Designing a minibinder against a LAGLIDADG homing endonuclease domain

The target is a homing endonuclease LAGLIDADG domain-containing protein from Calditrichota, possibly represented here by a single domain.

Target sequence: MTQEQKLQKLIALLESYNIPVKSDRGNFRGGLVRYRDAYYFYMNRKLDVDAKIRLIEREFKNWPLESEEGQRVLQQLLEQPVS

Starting minibinder: GKKEIKKEIEKLLKELEKNFDDHELMNEIANLIEKLERKDQEKDIKKAKKILAKAIGDPDAVVEVLADDKDYSFMEKARITLHFMIELAIEKHQ

All structures and effects on binding described here come from computed models of the complex, not from measurements.

The first candidate is F84W+E87V, and its predicted binding underperforms the starting design. On the binder's fourth helix, Phe84 rests against the target's Val33, Tyr35, Tyr40 and Tyr42. The larger tryptophan reaches target Lys22 but gives up Tyr35. Valine removes the negative charge of binder Glu87 from beside target Asp24, but also loses its contact with Tyr42. Elsewhere, hydrogen bonds to target Arg29 disappear. Either mutation could be responsible, and the starting design remains the current lead.

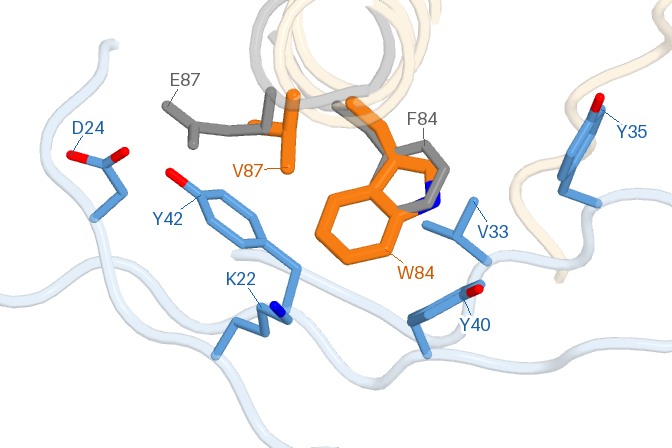
F84W+E87V, with old side chains in gray, new ones in orange, and target residues, including Asp24, Val33, Tyr35 and Tyr42, in blue. The close-ups each come from a single predicted structure, whose polar contacts are dashed; the description keeps to bonds found in a majority of the models.

What A67S+I90K does to predicted binding, relative to the current lead, is improve it. Ala67, in a binder loop, only grazes target Glu59, whereas serine has a hydroxyl that hydrogen-bonds to it. Position 90, on the fourth helix, makes no consistent contact as either residue in this comparison. The second helix also trades contacts: binder Glu34 engages target Gly26 and Asn27, while binder His23 and Asn27 lose hydrogen bonds. The serine bond is a plausible cause, though it is not tested alone. Both mutations are carried forward.

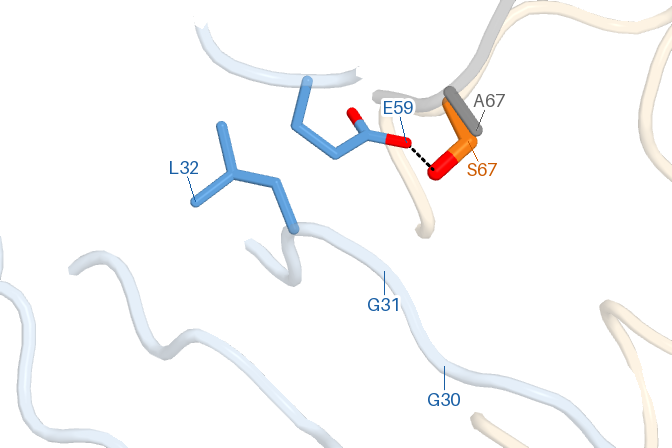
A67S beside target Gly30, Gly31, Leu32 and Glu59.

After N27D, the binder is expected to show a gain in affinity over the current lead. Binder Asn27, on the second helix, has no lasting hold on the target at this stage. Aspartate lies against target Gly26 and Asn27 and hydrogen-bonds to the latter's backbone, a natural role for a short carboxylate side chain. Binder His23 engages target Asp24 and Arg25, while binder Glu34 lets go. The helix probably sits better against this target loop, and Asp27 is kept.

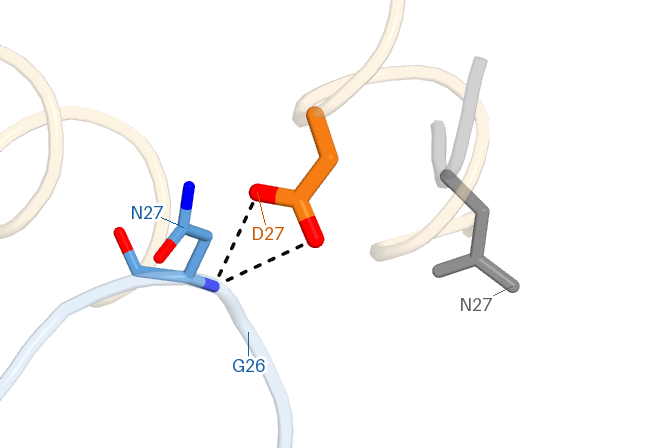
N27D near target Gly26 and Asn27, with the old binder laid onto the new pose.

If E87R is made, binding is predicted to be better. Binder Glu87 holds a negative charge close to target Asp24. Arginine turns that pairing into a salt bridge, keeps the contact with Tyr42 and extends to Lys22. It also comes near the like-charged target Arg45, and binder His23 loses its hydrogen bonds. Relief of the repulsion with Asp24, together with a long side chain to cover the neighboring surface, probably outweighs those costs. Arg87 joins the current lead.

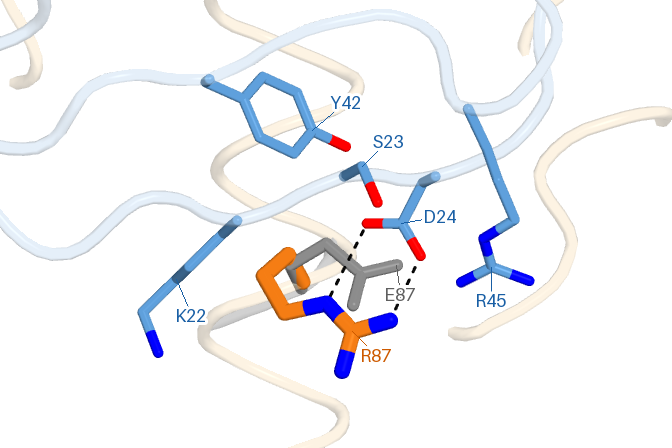
E87R among target Lys22, Asp24, Tyr42 and Arg45.

The D60E variant's modelled binding parallels that of the current lead. Neither acid engages the target from this binder loop position, so the extra length has little to offer. Binder Tyr72 loses its hold on target Arg58 without an evident penalty. The mutation is not retained.

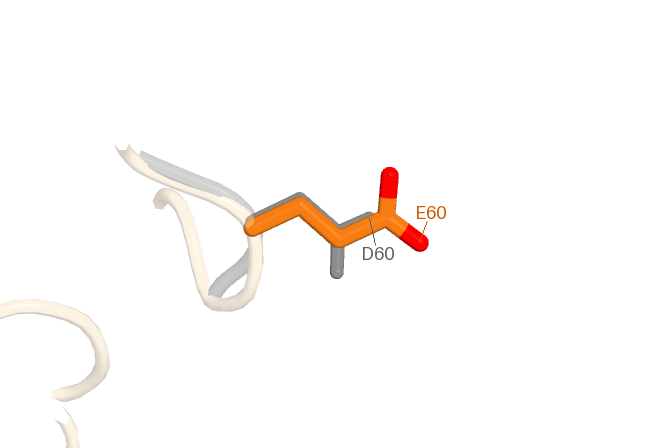
D60E, with no target residue close enough to be drawn.

What H23K+F84P does to predicted binding is reduce it sharply. On the second helix, lysine converts the contact of binder His23 with target Asp24 into a salt bridge. Proline at 84 still meets target Val33 and Tyr42 but misses Tyr40, and binder His83 and Arg87 lose interactions with Tyr42, although some new contacts form elsewhere. Proline lacks both an aromatic ring and the backbone NH a helix needs, so it is the likelier culprit, but the pair cannot prove that. The current lead stands.

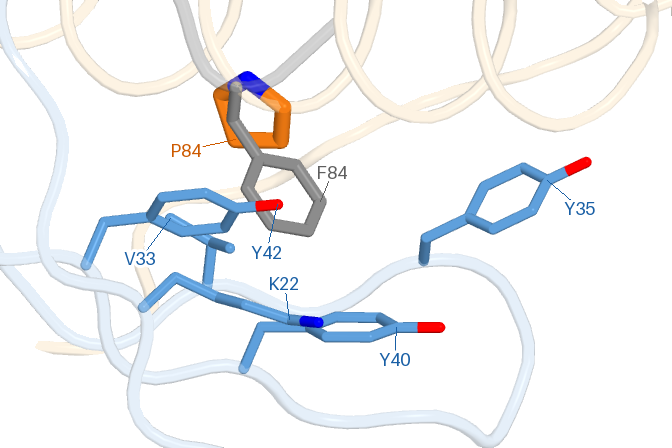
F84P facing target Val33, Tyr35, Tyr40 and Tyr42.

After V65A, the binder is expected to show a large loss in affinity, and the model can no longer place it reliably on the target. Binder Val65 only brushes target Leu32 and Val33, so its own contacts do not explain this. Its neighbors, Glu64 and Leu66, form backbone hydrogen bonds with target Arg34 and Leu32. Valine's branched, hydrophobic side chain favors an extended backbone and may hold this stretch in shape for that pairing. Val65 stays.

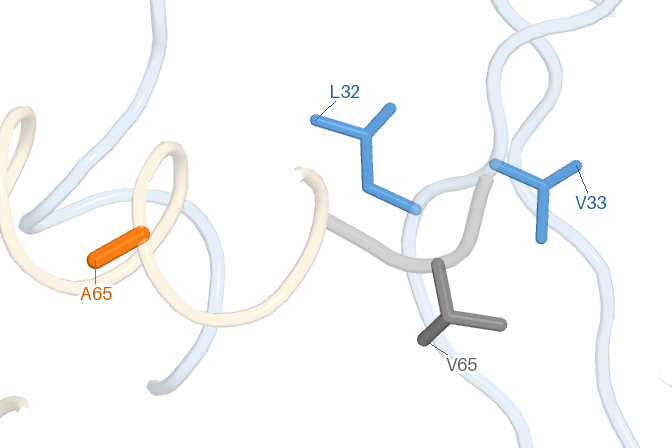
V65A near target Leu32 and Val33, with the variant laid onto the earlier design's pose.

If E28K+D71Y is made, predicted binding is comparable to the current lead's. Position 28, on the binder's second helix, stays clear of the target with either charge. In the loop, tyrosine leans against target Arg58, which Asp71 scarcely reaches, and binder Asn31 gains a hydrogen bond to target Asn27. The added contacts bring no clear advantage, and neither mutation is kept.

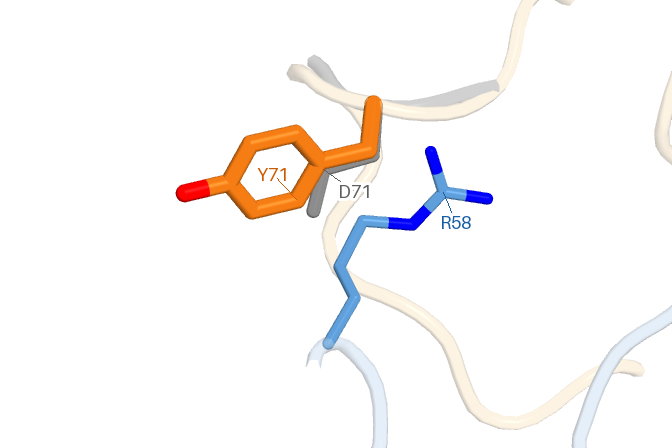
D71Y next to target Arg58.

The V62E variant's computed binding is on a par with the current lead's. Binder Val62 sits in a loop at the fringe of target Arg34, Tyr35 and Arg36. An acid might seem suited to those arginines, but glutamate stays just as peripheral and forms no salt bridge. Valine remains.

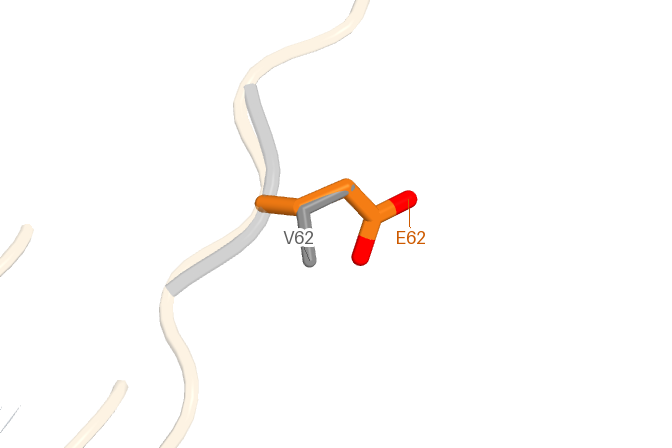
V62E, with no target residue near enough to appear.

What V65D+F84E does to modelled binding is weaken it greatly. Aspartate at 65, like valine, makes only glancing contact with the target strand around Leu32. Glutamate at 84 keeps target Val33 and Tyr42 but loses Tyr40, and the salt bridges from binder Arg87 to target Asp24 and from binder Glu91 to target Lys22 vanish. Both mutations put a charge where a hydrophobic side chain was. Since replacing Val65 alone is already costly, the loss cannot be assigned to position 84. Both are discarded.

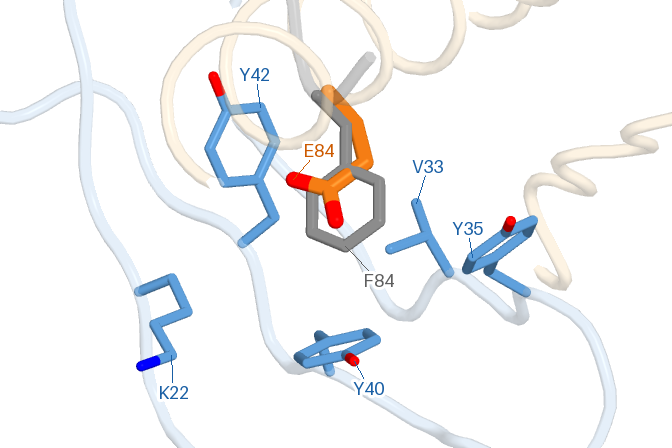
F84E facing target Val33, Tyr35, Tyr40 and Tyr42.

After V62E+D71Y, the binder is expected to show parity in affinity with the current lead. Glu62 again lingers at the edge of target Arg34, Tyr35 and Arg36, while Tyr71 again rests on target Arg58. Combining these loop mutations reveals no hidden benefit, and the current lead is unchanged.

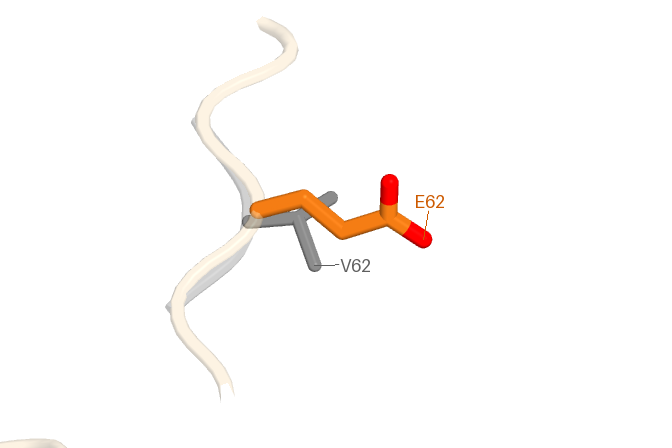
V62E, shown without target residues because none lies close enough.

If D71Y is made alone, binding is predicted to be comparable. This time the tyrosine does not even keep a regular contact with target Arg58, which the original aspartate only skims. A contact that comes and goes between candidates with similar outcomes probably contributes little. Asp71 stays.

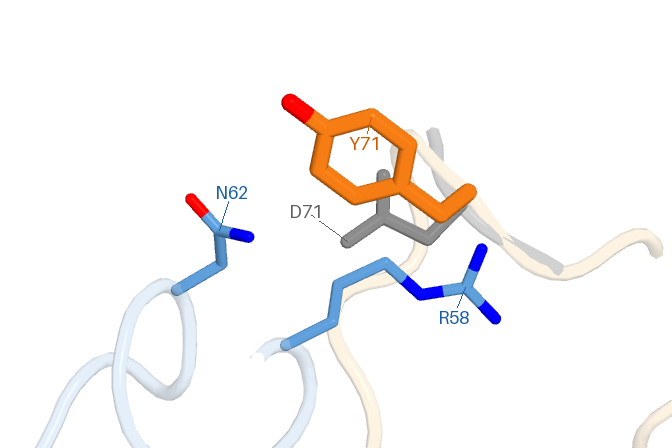
D71Y with target Arg58 and Asn62.

The E28K variant's predicted binding matches the current lead's. Neither glutamate nor lysine engages the target from this spot on the second helix. The hydrogen bond between binder Asn31 and target Asn27 reappears, again without a clear gain, so the charge reversal is not adopted.

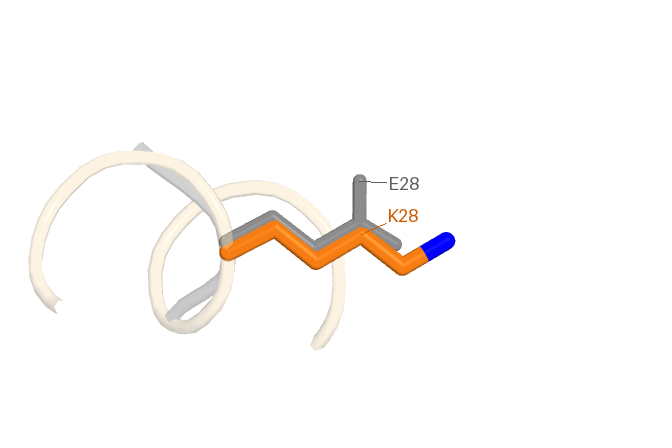
E28K, with no target residue within drawing range.

What D58S+V65R does to predicted binding is reduce it severely, leaving no trustworthy placement of the binder. In the current lead, loop residue Asp58 hydrogen-bonds to target Tyr35 and forms a salt bridge with Arg36, which neutral serine cannot do. Arginine replaces the compact Val65, lightly touching target Leu32 and Val33, with a long, charged chain. Given the sensitivity of position 65, this candidate cannot tell us how much Asp58 matters. Neither mutation is kept.

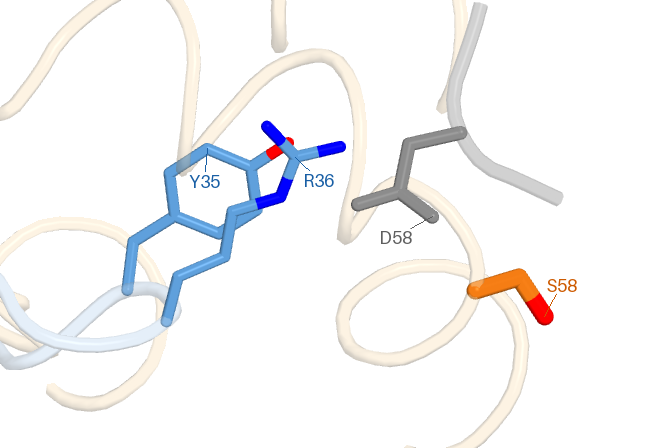
D58S near target Tyr35 and Arg36, with the variant laid onto the earlier design's pose.

After R87W, the binder is expected to show about the same affinity as the current lead. Tryptophan gives up the salt bridge to target Asp24, but avoids the like charge of Arg45 and spreads across Lys22, Tyr40 and Tyr42. Binder His23 regains hydrogen bonds, while binder Arg79, His83 and Glu91 lose contacts. The salt bridge at 87 thus appears replaceable, and the earlier gain may owe much to exchanging an acid for a large side chain. Arg87 is retained.

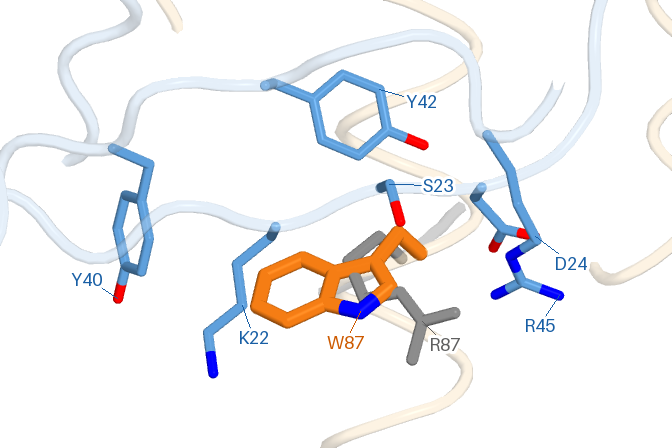
R87W among target Lys22, Asp24, Tyr40, Tyr42 and Arg45.

If E64W is made, modelled binding is comparable. Binder Glu64 holds target Arg34 through both a backbone hydrogen bond and a salt bridge. Tryptophan preserves the backbone bond and lays its ring against the arginine instead, while binder Glu91 settles against target Lys22. The backbone pairing may matter more here than the choice between these side chains. Glu64 stays.

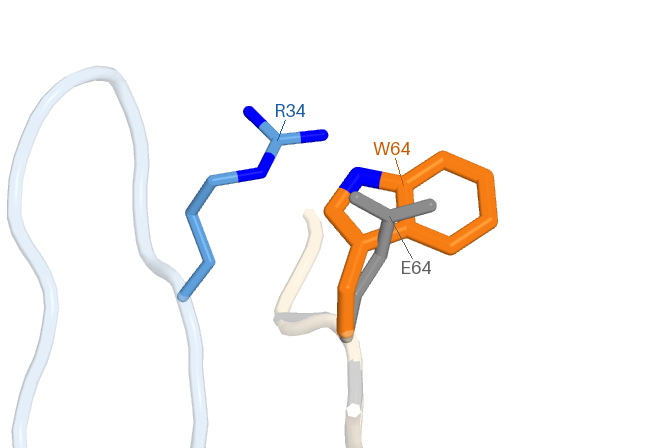
E64W beside target Arg34.

The H83Q variant's predicted binding parallels the current lead's. On the fourth helix, glutamine reproduces the contacts of histidine with target Phe28 and Tyr42, including the hydrogen bond from the binder backbone to Tyr42. Binder His23 also bonds to target Asp24. A polar side chain of similar reach apparently serves as well as the ring, and His83 remains.

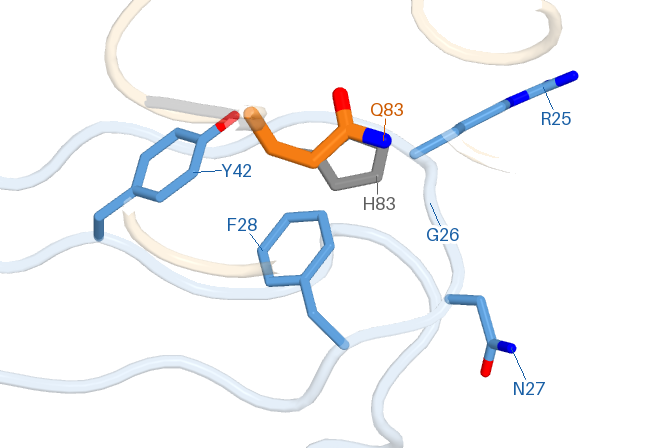
H83Q near target Gly26, Asn27, Phe28 and Tyr42.

What V62E+V63I does to computed binding is essentially nothing. Glu62 remains marginal to target Arg34, Tyr35 and Arg36. Next to it in the binder loop, isoleucine rests on target Tyr35 just as Val63 does, so its extra carbon finds no new partner. Neither mutation is carried forward.

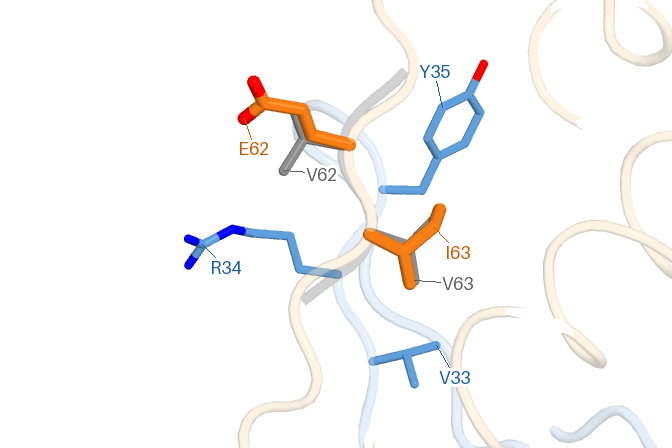
V62E+V63I alongside target Val33, Arg34 and Tyr35.

After R79W+L88Y, the binder is expected to show a large loss in affinity. Both sites lie on the fourth helix. Tyr88 meets target Tyr35, as leucine does. Arg79 contacts target Asn27, whereas tryptophan covers Gly26, Asn27 and Phe28, and binder Asp27 loses its whole grip on that loop. The bulky ring may displace the aspartate, undoing an earlier gain, though a cost from Tyr88 cannot be excluded. Both mutations are dropped.

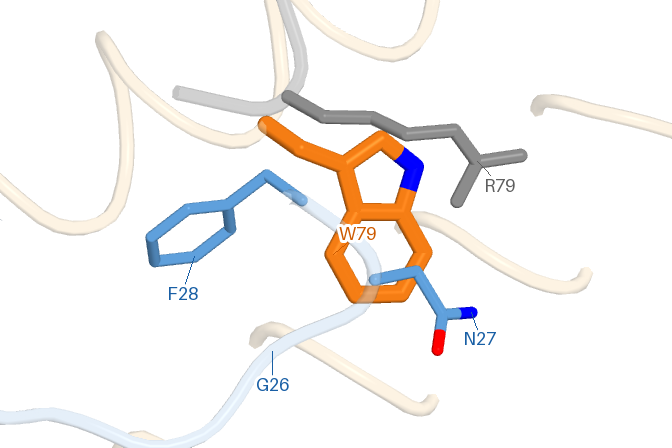
R79W against target Gly26, Asn27 and Phe28.

The best design overall is therefore the current lead, carrying N27D+A67S+E87R+I90K. Its predicted binding is far better than the starting design's, and its interface is modelled with confidence. In this complex, binder Lys90 also forms a salt bridge with target Asp24.

Final sequence: GKKEIKKEIEKLLKELEKNFDDHELMDEIANLIEKLERKDQEKDIKKAKKILAKAIGDPDAVVEVLSDDKDYSFMEKARITLHFMIRLAKEKHQ

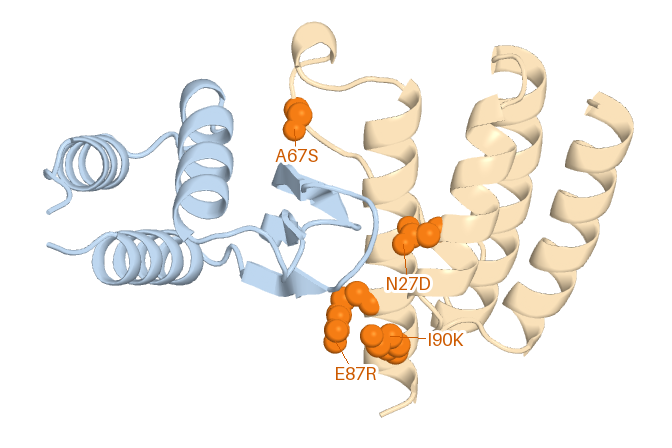
The whole final complex, with the target in pale blue, the binder in pale orange and side chains that differ from the start as orange spheres.

For this target, the predictions favor a binder loop that pairs its backbone with the target's Leu32 and Arg34 through positions 66 and 64, with valine between them. Position 64 accepts glutamate or tryptophan. Around this stretch, the favored design has a hydroxyl at 67 for target Glu59, and an acid at 58 and a branched hydrophobe at 63 for target Tyr35. Binder Leu66, Tyr72, Glu76 and Ile80 also carry the interface, but are never varied.

On the helices, the predictions favor aspartate at 27 for the target's Gly26 and Asn27, histidine or glutamine at 83 for its Phe28 and Tyr42, and a large, non-acidic side chain such as arginine or tryptophan at 87. Phenylalanine at 84, against target Val33, Tyr40 and Tyr42, is the safest choice, although its replacements all come paired with other mutations.

The predictions argue against replacing Val65, against an acid at 87 beside target Asp24 and, more tentatively, against bulk at 79 that could crowd Asp27. The mutations tried at the peripheral binder positions 28, 60, 62 and 71 leave predicted binding about where it was.